# A nanobody against the strand surface of an L,D-transpeptidase

An exposed patch of β-strands poses an awkward chemical problem. A binder has to cover greasy side chains while also satisfying the backbone groups and charges among them, which would otherwise be content in water. Here the patch belongs to an L,D-transpeptidase from Gammaproteobacteria, and the binder is a 115-residue nanobody. The interfaces are computer models, and every effect on binding is predicted from them rather than measured.

Target sequence: MKKTLSVLVKMSLFLSASSLAIPLDAAQSKHPKHHKSSVSASIPAEGRKVFIFNPRSLNWSIYGANGKLVRSGKAVGGKGYCPDVKRACRTPVGAYAIYHKEGPHFISSKYPLPRGGASMPWAMFFYKGFAIHGSNEMPGHHASHGCIRVYPNDARWMSGTLPVGTKVVVKSY

Starting nanobody: QVQLQESGGGLVQAGGSLRLSCAVSGIIYGFNLVYWYRQAPGKQRELVAIIIGEDGAGYADSAKGRFTISRDNTKNTVYLQMDNLKPEDTAVYYCNAGDIFSDYWGQGTQVTVSS

Predicted structure:
Amino acid sequence: MKKTLSVLVKMSLFLSASSLAIPLDAAQSKHPKHHKSSVSASIPAEGRKVFIFNPRSLNWSIYGANGKLVRSGKAVGGKGYCPDVKRACRTPVGAYAIYHKEGPHFISSKYPLPRGGASMPWAMFFYKGFAIHGSNEMPGHHASHGCIRVYPNDARWMSGTLPVGTKVVVKSY
Amino acid sequence: QVQLQESGGGLVQAGGSLRLSCAVSGIIYGFNLVYWYRQAPGKQRELVAIIIGEDGAGYADSAKGRFTISRDNTKNTVYLQMDNLKPEDTAVYYCNAGDIFSDYWGQGTQVTVSS
Repeated sequence: MKKTLSVLVKMSLFLSASSLAIPLDAAQSKHPKHHKSSVSASIPAEGRKVFIFNPRSLNWSIYGANGKLVRSGKAVGGKGYCPDVKRACRTPVGAYAIYHKEGPHFISSKYPLPRGGASMPWAMFFYKGFAIHGSNEMPGHHASHGCIRVYPNDARWMSGTLPVGTKVVVKSY
Repeated sequence: QVQLQESGGGLVQAGGSLRLSCAVSGIIYGFNLVYWYRQAPGKQRELVAIIIGEDGAGYADSAKGRFTISRDNTKNTVYLQMDNLKPEDTAVYYCNAGDIFSDYWGQGTQVTVSS
């Protein structure tokens, strides 16, 4: 019985035909940017921790000194207008830094008007009387007099993680 | 463009004082926030103090009670008053300012504290 062994050289794959354009052009929604996934995985390294508040997407993000994202979550900032003081009370756009921190039982001496007494657990002051602090009042819209509200567990973690000198960025509305 | 220039460093004996200056040119949102850092040979750069706005001041633990950060807006200058200096304070001192998108460093000024 004779069988010649034929060595089959495998030919490289041929180009597959491209599929035609999808007819799904109708109603192609252009709403990809309205949610929290706007948080970048990295920023240029600054050699210090950076807290970023994005008032358009109602979130915070924290970057390590190396510029890598550490954590993100929900944030609520100052209202466009505050009826009790009859003026704009947006959290001001800019670059700031945590300069002073308070403990879990800190209370505002100013709000609610006129006597204060609002709870501000783990307040991290970054500009004038503005602070990042814990709050259970976290609506889907800006609601403070300018402070950046975060969930209480996030504020506790931030207080243990963000030293004085942490950069605080408030992005454009 | 924002530019920063430190001055006021030098040689001082332990227990002495120095005042560092950071002259800032170019005015943007980032001038509102100025840091002082230092770096000793073979060590990482570390925070010393920050100033934000007119009177928001913060300090590293190593600086509390001995150093005071201040500003003079008529001169666009930030100061670091350093009192009761120790040999451990020997370093190059840098000022830093930035805005949301940019970060600016001075060239540094040497502080040397002899025992």

Numbering runs straight along each chain, without an antibody scheme. At the outset, the nanobody's Leu33, Ile50 and Ile52 lie over the target's Tyr96, Ala97, Tyr99 and Tyr127. Its Tyr35, Tyr37, Asn96 and Asp103 gather around target Arg48, while CDR3 also reaches target Lys167 and Val169. Each variant is built on the running best and compared with it.

## CDR2 and CDR1 along the strand

Predicted binding to the target after G56I is greatly improved. Gly56 in CDR2 only grazes the target's Tyr99, whereas isoleucine rests against Tyr99, Tyr127 and Lys128. Tyrosine rings and the aliphatic stem of a lysine suit a branched hydrocarbon, so the gain probably comes from burying surface that glycine leaves open. G56I is carried forward.

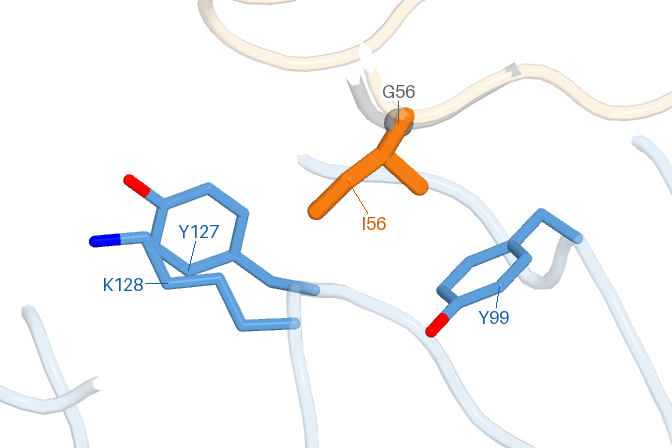
G56I beside target Tyr99, Tyr127 and Lys128, with the old residue in gray, the new one in orange and the target's residues in blue. These views use one predicted model apiece and draw its polar contacts as dashes; the text goes by what most predictions agree on, which may be fewer bonds.

The sequence containing N32P is expected to bind more loosely. Asn32 in CDR1 hydrogen-bonds to the backbone of target Ala95. Proline, which has no hydrogen-bond donor, makes no lasting contact, and neighbouring Leu33 comes off target Ala97. The missing bond is a plausible cause, though proline may also distort the loop.

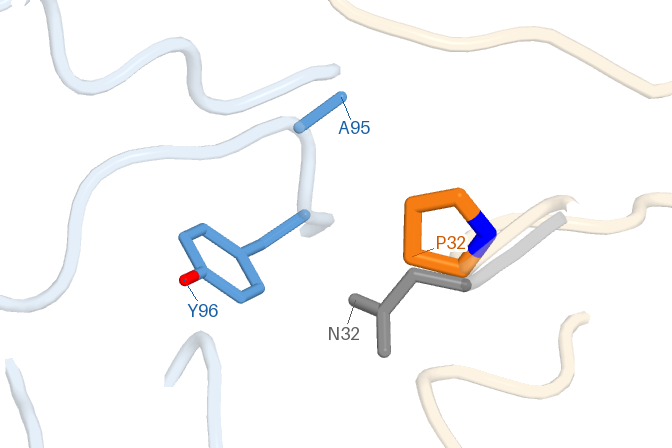
N32P near target Ala95 and Tyr96.

## CDR3 around the target's Arg48

Against the running best, the N96M variant loses heavily on predicted affinity. Asn96 in CDR3 hydrogen-bonds to target Arg48, a role that methionine's longer, nonpolar chain is poorly equipped for. The variant has no reliable docking arrangement, so its contacts cannot be read.

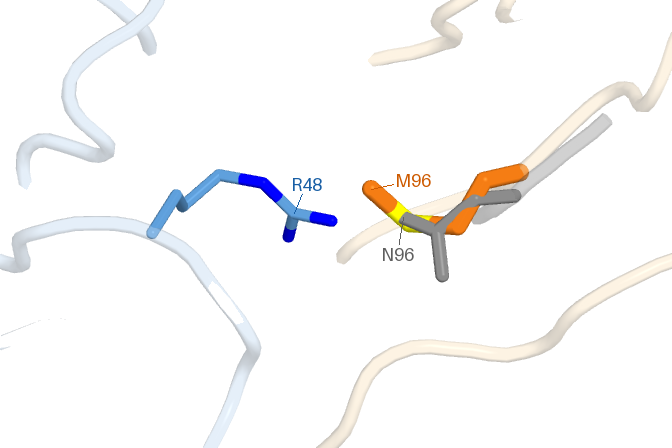
N96M with target Arg48.

According to the prediction, the N96W variant binds far worse than the running best. Tryptophan does lie against target Arg48 and Lys167, but the asparagine's hydrogen bond is gone, as are the Asp103 salt bridge to Arg48 and the Leu33 contact with Ala97. Together with methionine, this suggests that position 96 needs a compact polar partner for the arginine.

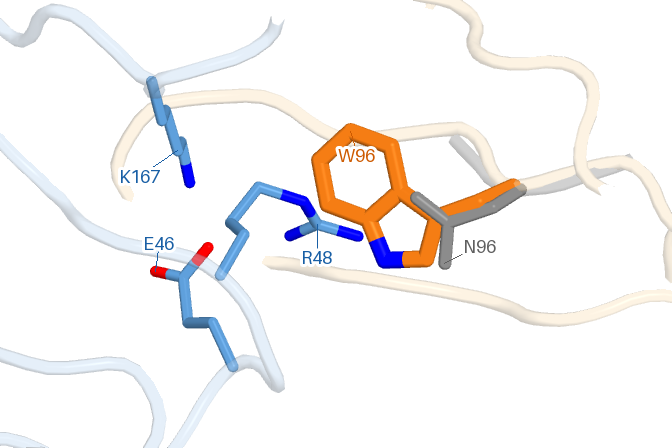
N96W among target Glu46, Arg48 and Lys167.

After D103S, computed binding improves. Asp103 in CDR3 forms a salt bridge with target Arg48 but also sits close to the like charge of target Glu46. Serine only brushes these residues, and Leu33 again loses Ala97, so that contact seems dispensable. I infer that relieving the repulsion is worth more than an exposed salt bridge. D103S joins G56I in the running best.

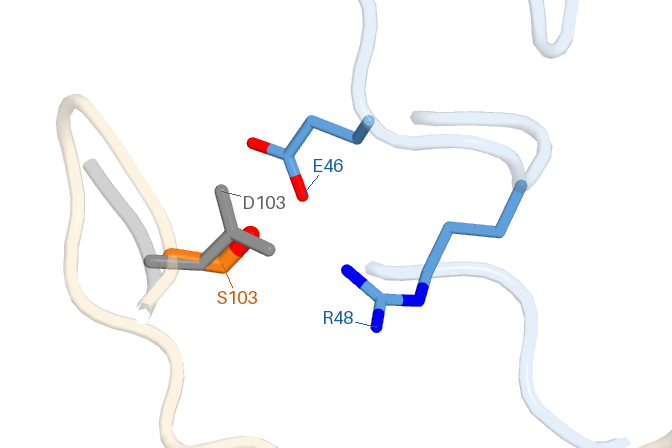
D103S beside target Glu46 and Arg48.

## The flanks of CDR3 and CDR1

The sequence containing S102N is predicted to bind about as tightly as the running best. Ser102 in CDR3 uses its backbone to hydrogen-bond to target Lys167, while asparagine barely reaches that lysine. The bond apparently contributes little, and serine stays.

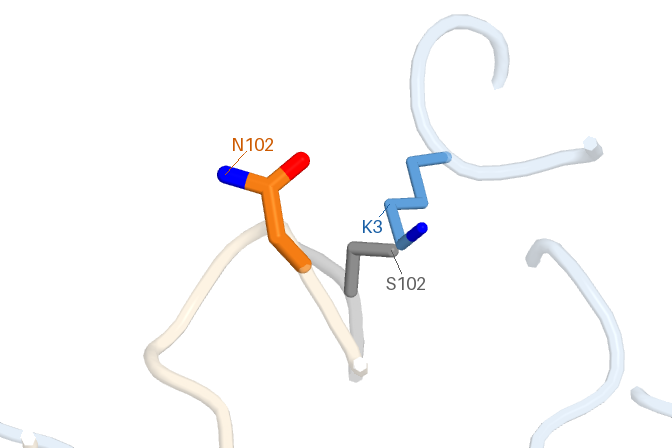
S102N with target Lys3.

The I28T variant roughly ties with the running best on modelled affinity. Neither isoleucine nor threonine at this CDR1 position holds a contact with the target, which probably explains why the added polarity goes unnoticed.

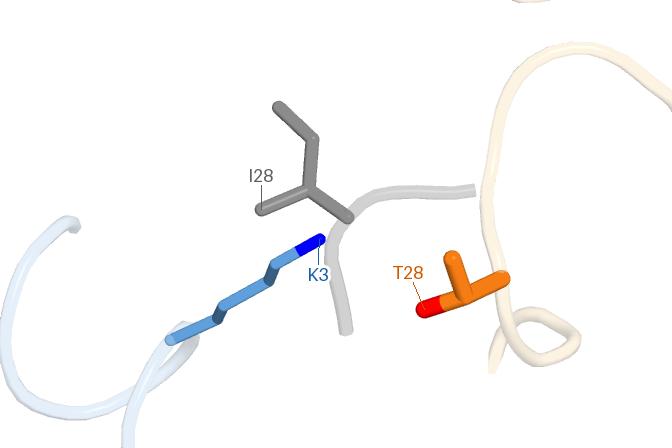
I28T with target Lys3.

## CDR2 over the target's tyrosines

The prediction has the I52F variant binding far worse than the running best. Ile52 in CDR2 nestles among target Tyr96, Ala97, Tyr99 and Tyr127, and with phenylalanine the complex cannot be placed with confidence. Both side chains are hydrophobic, so shape is the likely issue: a broad, rigid ring may not fit where a branched chain does.

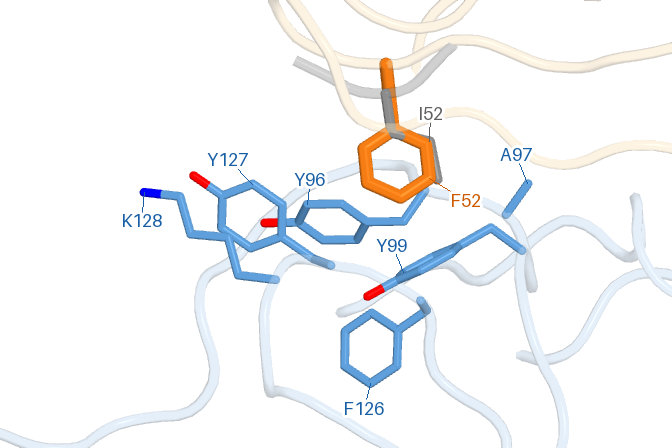
I52F with target Tyr96, Ala97, Tyr99, Phe126, Tyr127 and Lys128.

Predicted binding after I56M is reduced. Methionine meets target Tyr99, Tyr127 and Lys128 just as isoleucine does, so the contacts do not explain the loss. Perhaps the more flexible chain pays more to be held still.

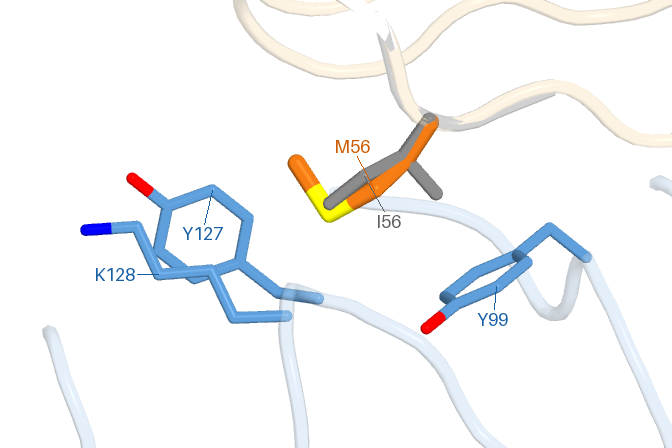
I56M against target Tyr99, Tyr127 and Lys128.

## From the CDR3 loop to the centre of the interface

The sequence containing S102F is expected to bind with essentially unchanged tightness. Phenylalanine keeps serine's backbone hydrogen bond to target Lys167, and its ring finds no steady partner. A main-chain interaction can readily survive such a change of side chain.

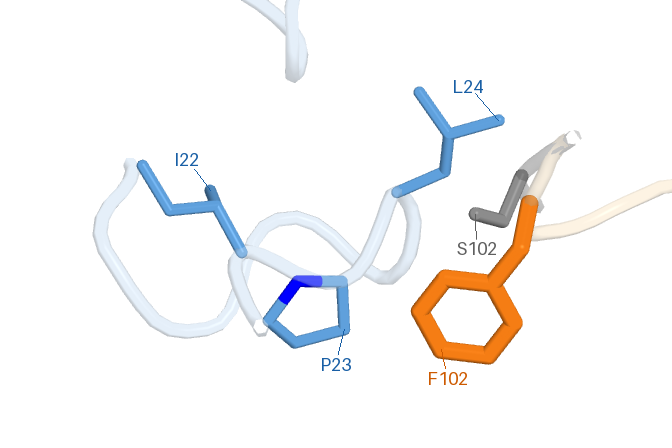
S102F with target Ile22, Pro23 and Leu24.

Against the running best, F101V comes out about level on predicted affinity. Phe101 in CDR3 has no persistent contact with the target, and neither does valine, so trimming the ring seems to remove nothing the interface uses.

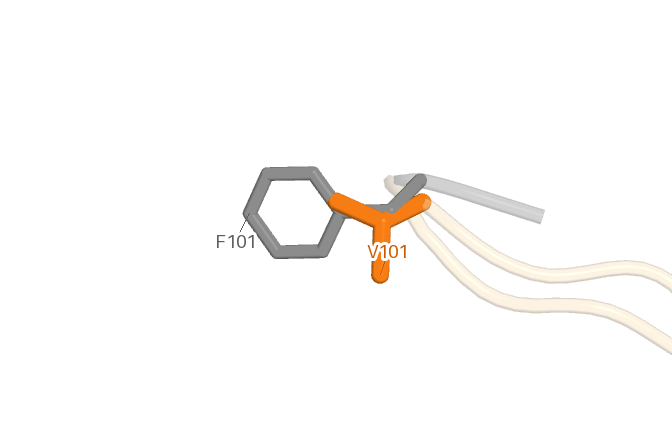
F101V, with no target residue close enough to be drawn.

By the prediction, the Y35R variant binds much worse than the running best. Tyr35 in CDR1 lies against target Arg48, Ala97 and Gly165 and hydrogen-bonds to the Gly165 backbone. With arginine, the nanobody docks differently, and the new side chain merely skims target His100. Losing the ring and bringing a positive charge toward Arg48 could both contribute.

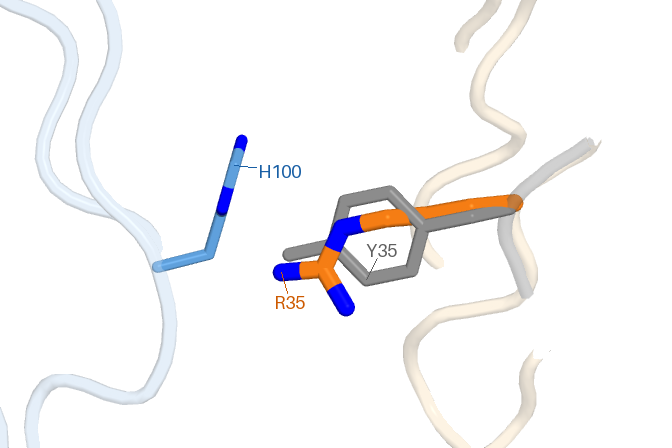
Y35R with target His100.

Computed binding after S102M is about the same. Methionine only grazes target Lys167, without serine's backbone hydrogen bond. Asparagine, phenylalanine and methionine all give similar results at this position, so neither the side chain nor that bond appears to matter much.

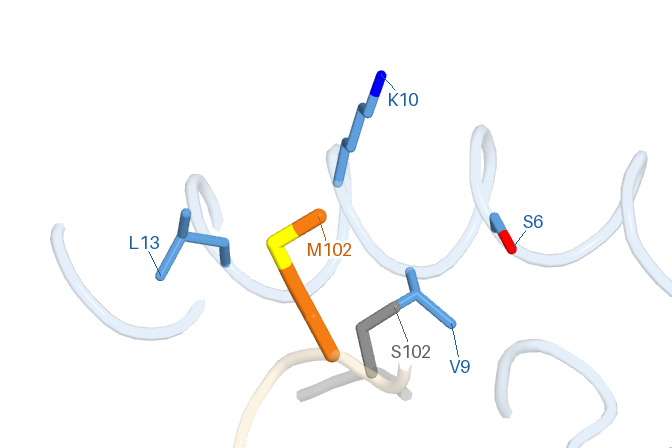
S102M with target Ser6, Val9, Lys10 and Leu13.

The sequence containing G98Y is predicted to bind far more loosely. Gly98 in CDR3 makes only glancing contact with target Ala95 and Lys167, and the tyrosine variant yields no trustworthy pose. There may be no room for a ring, or the loop may need glycine's backbone freedom. Light contact evidently need not mean spare space.

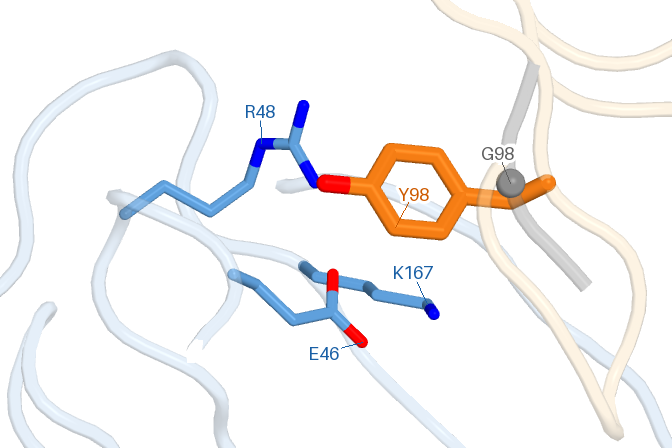
G98Y with target Glu46, Arg48 and Lys167.

## CDR2 around the target's Tyr99

Against the running best, the G58S variant wins on predicted affinity. Gly58 in CDR2 hardly meets target Tyr99, while serine sits against it and hydrogen-bonds to its backbone. Framework Leu47 loses its contact with target Val164, but the closer engagement of Tyr99 apparently outweighs that. G58S is carried forward alongside G56I and D103S.

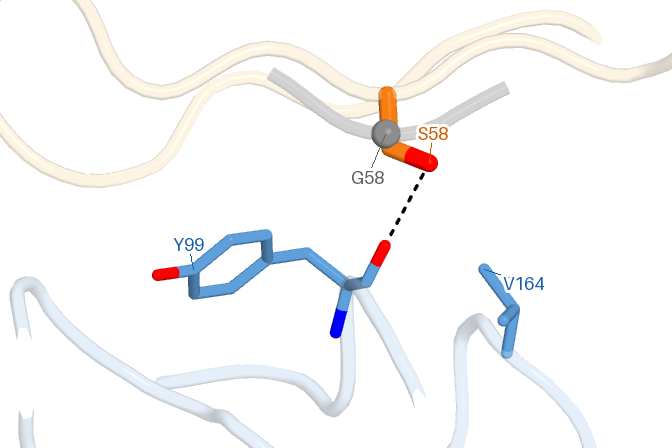
G58S near target Tyr99 and Val164.

The I52H variant is modelled as binding far worse than the running best. Histidine trades isoleucine's packing among target Tyr96, Ala97, Tyr99 and Tyr127 for a hydrogen bond to the backbone of target Phe126. Binder Ile50 gains contact with Ala97, but Tyr35 loses it, Ile56 leaves Lys128, and Asn32 loses its bond to Ala95. As with phenylalanine, a ring at position 52 seems to unsettle the fit.

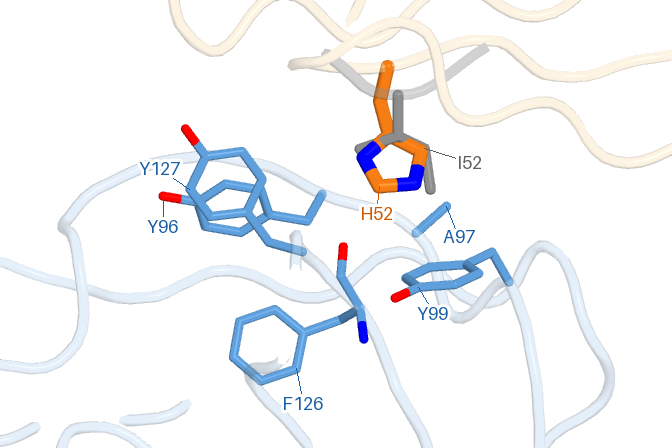
I52H among target Tyr96, Ala97, Tyr99, Phe126 and Tyr127.

Predicted binding after S58F is essentially unchanged. Phenylalanine gives up serine's hydrogen bond to the target's Tyr99 backbone, but packs against both Tyr99 and Val164. The added burial may offset the lost bond, and serine is retained.

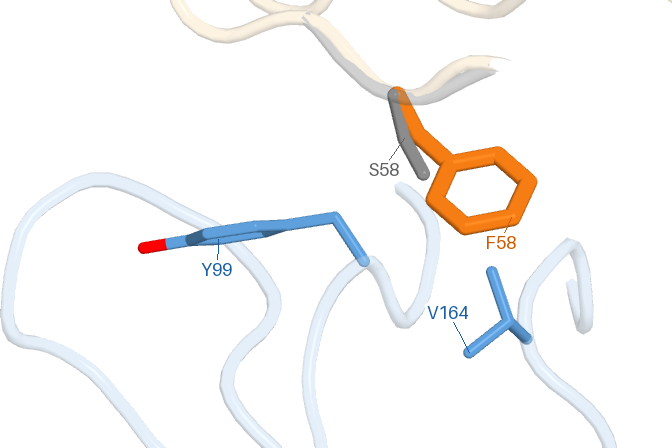
S58F against target Tyr99 and Val164.

## What this target wants

The best design overall is G56I/G58S/D103S, predicted to bind far better than the starting nanobody, with a confidently modelled interface. In that model, Ser103 also hydrogen-bonds to target Glu46, the residue that aspartate probably repelled.

Final sequence: QVQLQESGGGLVQAGGSLRLSCAVSGIIYGFNLVYWYRQAPGKQRELVAIIIGEDIASYADSAKGRFTISRDNTKNTVYLQMDNLKPEDTAVYYCNAGDIFSSYWGQGTQVTVSS

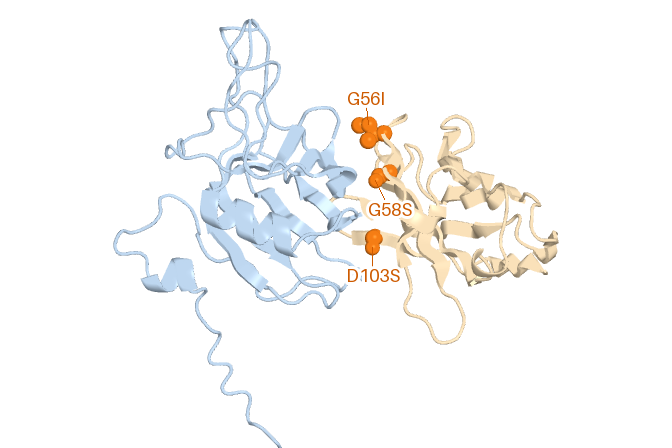
The whole final complex, with the target in pale blue, the nanobody in pale orange and the side chains that differ from the start as orange spheres.

Over the target's Tyr96, Tyr99 and Tyr127, the predictions favor branched aliphatic side chains, with isoleucine at binder positions 52 and 56. Position 58 should engage Tyr99, and serine's hydrogen bond and phenylalanine's packing serve about equally. Around target Arg48, they favor binder Tyr35 and a compact polar Asn96, with neutral serine at 103 beside target Glu46. They also favor keeping Asn32 against the target's Ala95 backbone and glycine at 98.

Binder Leu33, Tyr37, Asp99 and Ile100 make contacts too but were never varied, while positions 28, 101 and 102 tolerate the changes tried. The predictions argue against rings at 52, bulk at 96 or 98, arginine at 35, proline at 32, methionine in place of Ile56, and a negative charge next to the target's Glu46.